User: The target is a universal stress protein from Pseudomonadota: MFKNVLLAVDLNHDASWKKALPVAIANCKSTGARLHVVMVMPDFGMTIVATQFPKDFAKKLRDETERHLKEFVDKHVTPAIDAKYAVLAGGTVYELILRYAEQHSIDLIIMAAYRPDFKTFLLGPNAERVARHAKASVLVVRE

The starting nanobody is: QVQLQESGGGLVQAGGSLRLSCAASGNTSRFFVDGWYRQAPGKEREFVAAIFSLGDTSYADSVKGRFTISRDNAKNTVYLQMNSLKPEDTAVYYCASGLGTYWGQGTQVTVSS

Model: All structures here are computer models, and all effects on binding are predicted from them rather than measured.

User: Numbering each chain sequentially, what does the nanobody mutation F32G do?

Model: It scores level with the start, which remains the current lead. In CDR1, F32 rests against target L11, M39, E64, T65 and H68. Glycine gives up nearly all of this, but binder F31 takes over L11, M39 and H68, which may compensate.

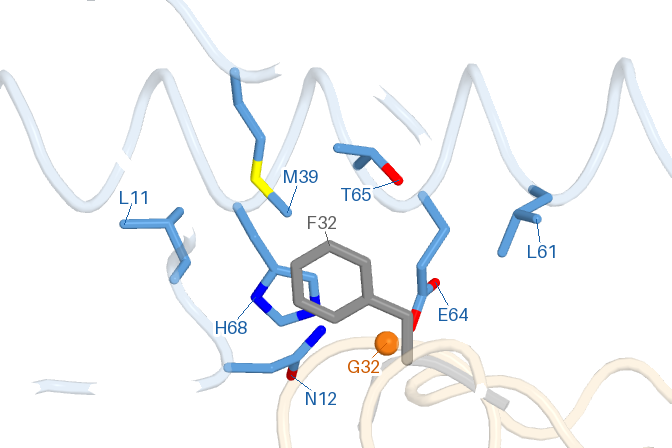
F32G near target L11, M39 and H68, with the old side chain gray, the new one orange and target residues blue. Here and below, any dashes link polar atoms that lie close in one sampled model; the text follows the consensus of the predictions, so the two can differ.

User: What about F32W+F52W+L54F+L99F?

Model: This mutant scores far below the start and is dropped. Four contacting side chains across the CDRs grow at once, and no reliable binding arrangement emerges. Crowding is plausible, but no single mutation can be blamed.

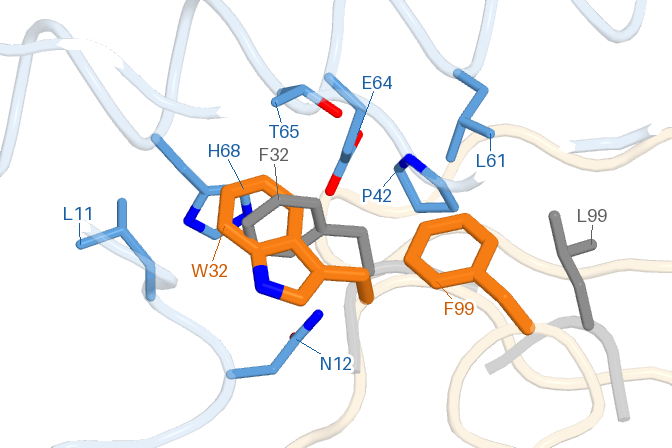
F32W+L99F laid onto the earlier pose, near target L11, P42, L61 and H68.

User: And D56Q?

Model: The prediction is essentially unchanged, so the start stays. In CDR2, glutamine still touches target K60 but loses aspartate's salt bridge, suggesting that this charge pair contributes little.

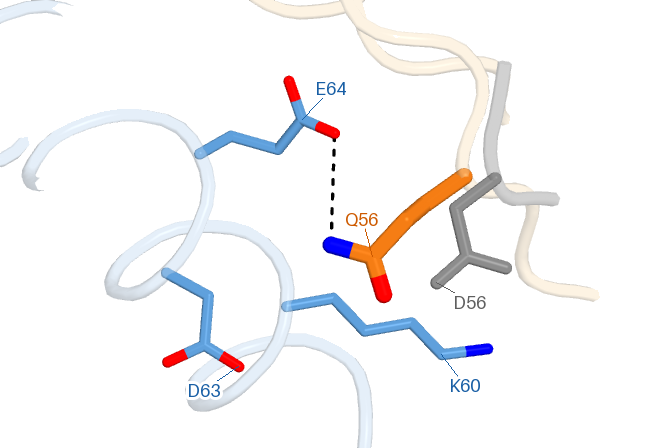
D56Q beside target K60, D63 and E64.

User: How does L54S+L99F+T101D fare?

Model: It outperforms the start in silico and becomes the current lead. In CDR3, F99 keeps leucine's contacts with target P42 and F44 and trades F57 for M39 and L61, while D101 newly reaches target H13. In CDR2, S54 swaps packing against target E64 and R67 for an extra hydrogen bond to E64. The ring may fill the hydrophobic patch better, though its effect is not isolated.

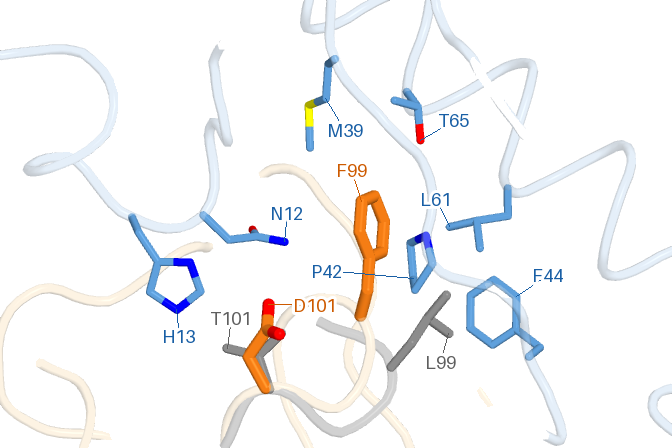
L99F+T101D near target H13, M39, F44 and L61, with the old binder laid onto the new pose.

User: What happens with S54T+D56H+S58N?

Model: It comes out far behind in the prediction and is discarded. In the current lead, these CDR2 residues make polar contacts with the target's E64, K60 and D56, respectively. The mutant cannot be placed with confidence, so which change matters is unclear.

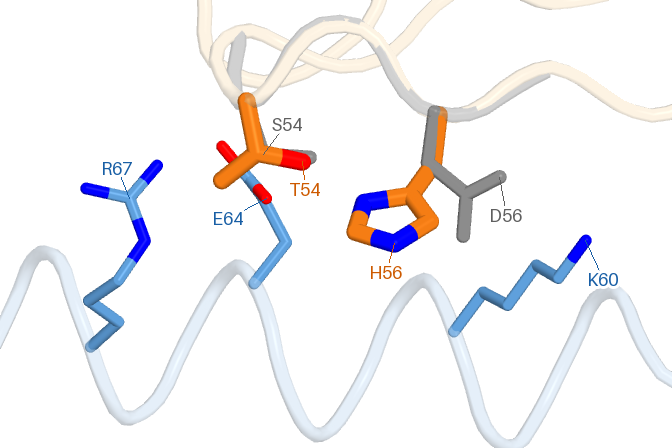
S54T+D56H laid onto the earlier pose, beside target K60, E64 and R67.

User: And R30Q+F32V+G100I?

Model: This mutant is predicted to bind more tightly and takes over as the current lead. Binder positions 30 and 100 had no lasting contacts; now the Q30 backbone hydrogen-bonds to target H68, and I100 meets target T47. The smaller V32 leaves target L11 and M39 but lies against helix residues E64, T65 and H68. The binder's G98 backbone also bonds to target N12. Together, these gains may outweigh hydrogen bonds lost from CDR2.

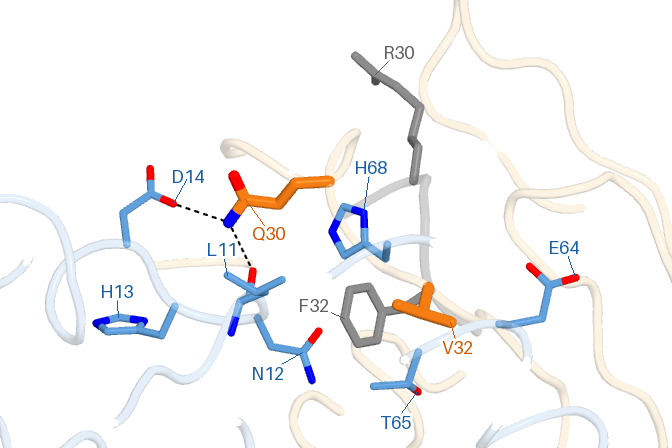
F32V+R30Q near target L11, E64, T65 and H68.

User: What does D56E do?

Model: It ties with the current lead in silico and is not kept. Glutamate retains the salt bridge to target K60 and adds packing, but approaches the target's negative E64, so the effects may cancel.

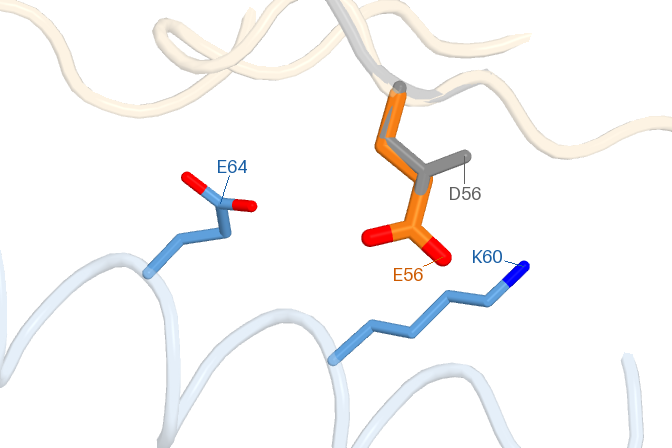
D56E beside target K60 and E64.

User: How about N27Q+F52M+Y102S?

Model: It scores below the current lead and is set aside. Q27 and its CDR1 neighbours gain hydrogen bonds to the target's N12–D14 loop, and M52 touches the same residues as F52. However, S102 loses tyrosine's hydrogen bonds to target N12 and H13, and CDR2 loses its polar links to target K60. The new bonds apparently fail to repay the losses.

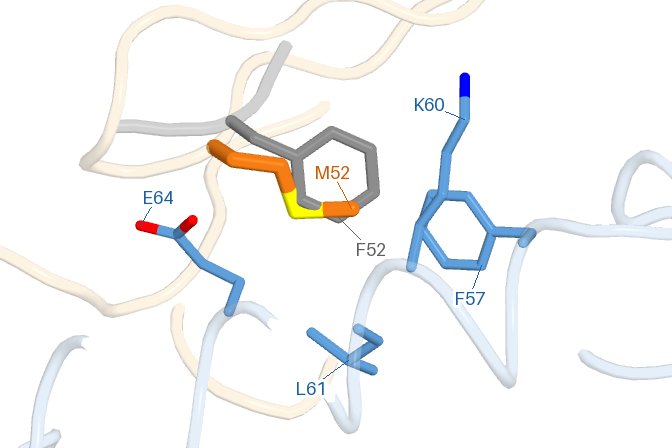
F52M among target F57, K60, L61 and E64.

User: And S53R?

Model: It is predicted to strengthen binding and joins the current lead. Serine in CDR2 hydrogen-bonds to target E64, whereas arginine bonds to and lies against H68, one helical turn along. Its longer reach probably helps, and this mutation earns the credit alone, even though binder I100 loses target T47.

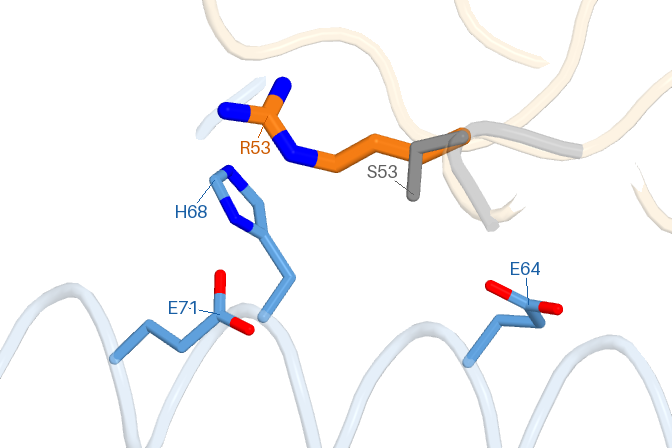
S53R near target E64, H68 and E71.

User: What comes of S54N+Y59F+Y102D?

Model: It underperforms the current lead in silico and is dropped. N54 loses serine's side-chain hydrogen bond to target E64, and D102 keeps target H13 but loses the bond to the N12 backbone. Binder position 59 only grazes target P54 either way. The lost bonds, with others from CDR1, may explain the decline.

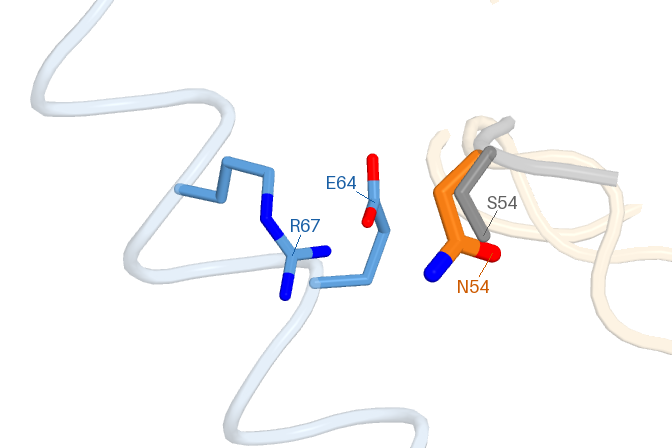
S54N beside target E64 and R67.

User: What about T57S+S58T+G98F+D101G?

Model: This mutant is predicted to bind much more weakly, so the current lead stands. S57 loses a backbone hydrogen bond to target K60, while T58 still touches target F57. F98 exchanges a backbone bond to target N12 for contact with F53 and F57, and G101 gives up bonds to target N12 and H13. Added hydrophobic contact seems a poor substitute for these polar anchors.

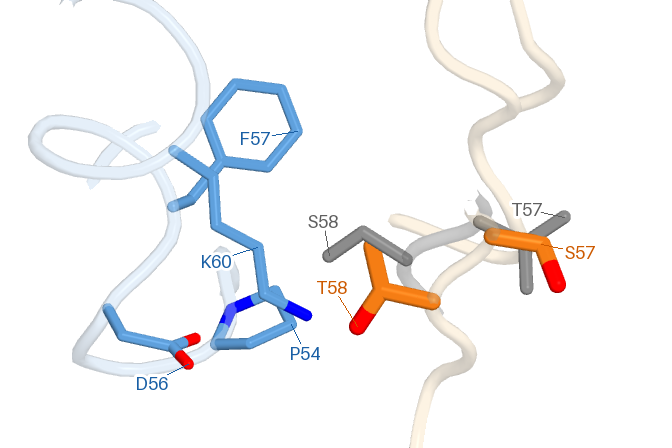
S58T+T57S near target P54, D56, F57 and K60.

User: And F52Q+G98A+F99M?

Model: It falls far behind in the prediction and is rejected. It removes two rings: F52, against the target helix from F57 to E64, and F99, against target P42, F44, F53, F57 and L61. Losing that packing is a likely cause, but without a dependable modelled complex the new contacts are unknown, and G98A may contribute.

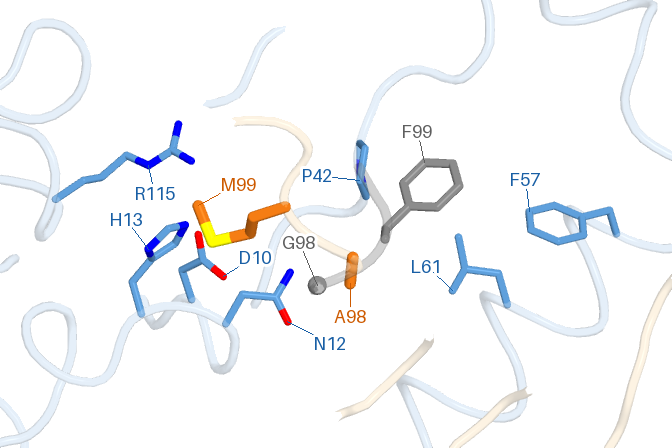
F99M+G98A laid onto the earlier pose, near target N12, P42, F57 and L61.

User: How does V33M+D34M+D56S+Y102V do?

Model: It comes out ahead in the prediction and becomes the current lead. In CDR1, the longer M33 adds target F57 to valine's contact with L61, while position 34 makes no lasting contact before or after. S56 sheds both the salt bridge to target K60 and a negative charge near E64. V102 loses its hydrogen bonds to target N12 and H13, but binder V32 gains a backbone bond to N12 and contact with L61. Better hydrophobic packing may be responsible, though the mutations cannot be separated.

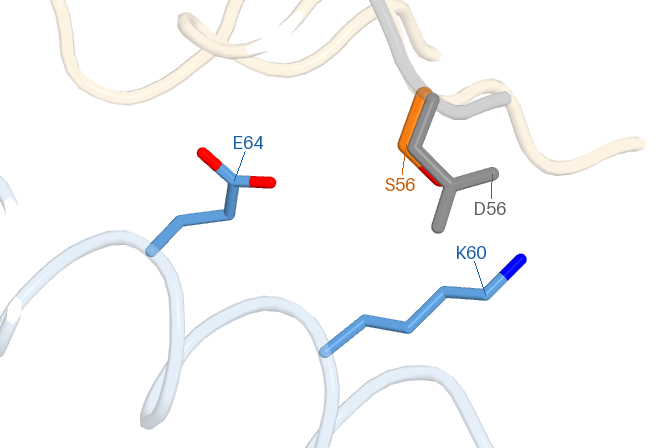
D56S beside target K60 and E64.

User: What does M33F+G98S+F99E do?

Model: It is predicted to weaken binding sharply and is not kept. F33 adds target F44, and S98 hydrogen-bonds to target N12. E99, however, abandons the target's M39, M41, P42, F44 and L61 for H13, landing near the negative D10. Vacating that hydrophobic patch is probably costly.

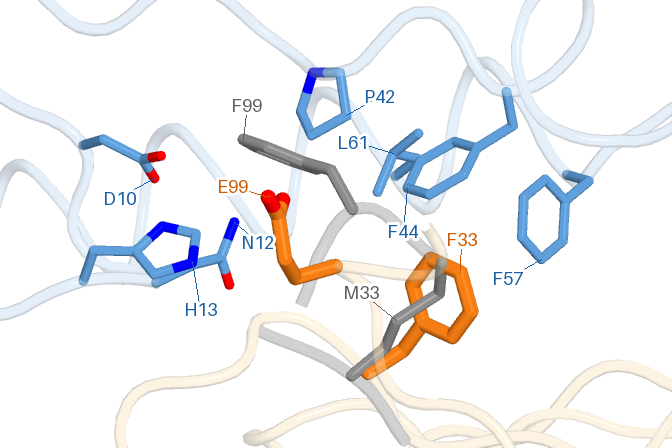
F99E+M33F near target D10, H13, F44 and L61.

User: And V32D+S56A+G98R?

Model: It scores far below the current lead, which stays. D32 adds hydrogen bonds to target N12, T65 and H68, R98 forms a salt bridge with target D10, and A56 remains peripheral. Yet binder positions 32 and 33 lose target L61, and F99 loses target M39 and M41. Charged groups are costly to pull out of water, and here they may also disturb the packing.

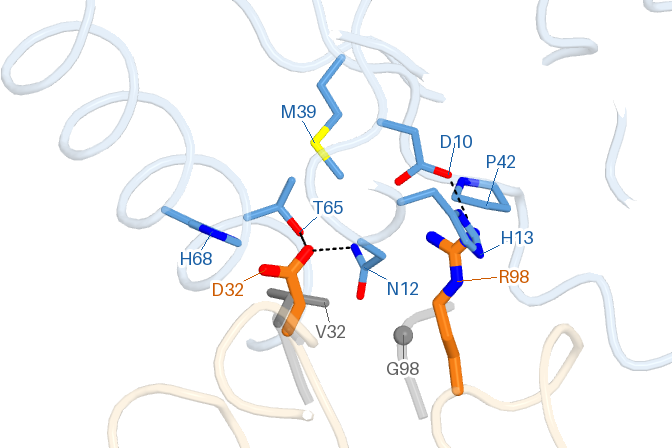
V32D+G98R near target D10, N12, M39, T65 and H68.

User: Which design is best overall?

Model: The current lead, R30Q+F32V+V33M+D34M+S53R+S54-containing changes and all, scores far above the start and has a confidently modelled interface. Its full set of mutations is R30Q+F32V+V33M+D34M+S53R+L54S+D56S+L99F+G100I+T101D+Y102V, giving: QVQLQESGGGLVQAGGSLRLSCAASGNTSQFVMMGWYRQAPGKEREFVAAIFRSGSTSYADSVKGRFTISRDNAKNTVYLQMNSLKPEDTAVYYCASGFIDVWGQGTQVTVSS

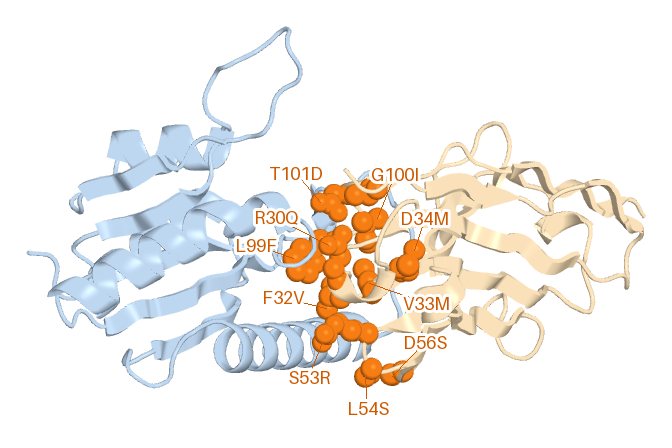
The final complex, with the target pale blue, the binder pale orange and side chains that differ from the start as orange spheres.

User: What does this target want from a binder?

Model: The predictions favor a hydrophobic centre: aromatic F99 against target M39, M41, P42, F44 and L61, aromatic F52 and flexible M33 against target F57 and L61, and a compact V32 alongside. Binder I100 and framework Y37, F47 and W103 cover the target's I48–P54 loop.

Around that centre they favor polar contacts: a long R53 reaching target H68 and E71, a small S54 bonding to target E64, D101 bonding to target H13, and backbone bonds to target N12 and K60. Binder position 56 needs no charge.

They argue against charges at binder positions 32 and 99, enlarging several contacting residues at once, and replacing G98, since every mutant lacking that glycine scores far lower. These warnings all come from combined mutations, and only S53R shows a predicted gain on its own.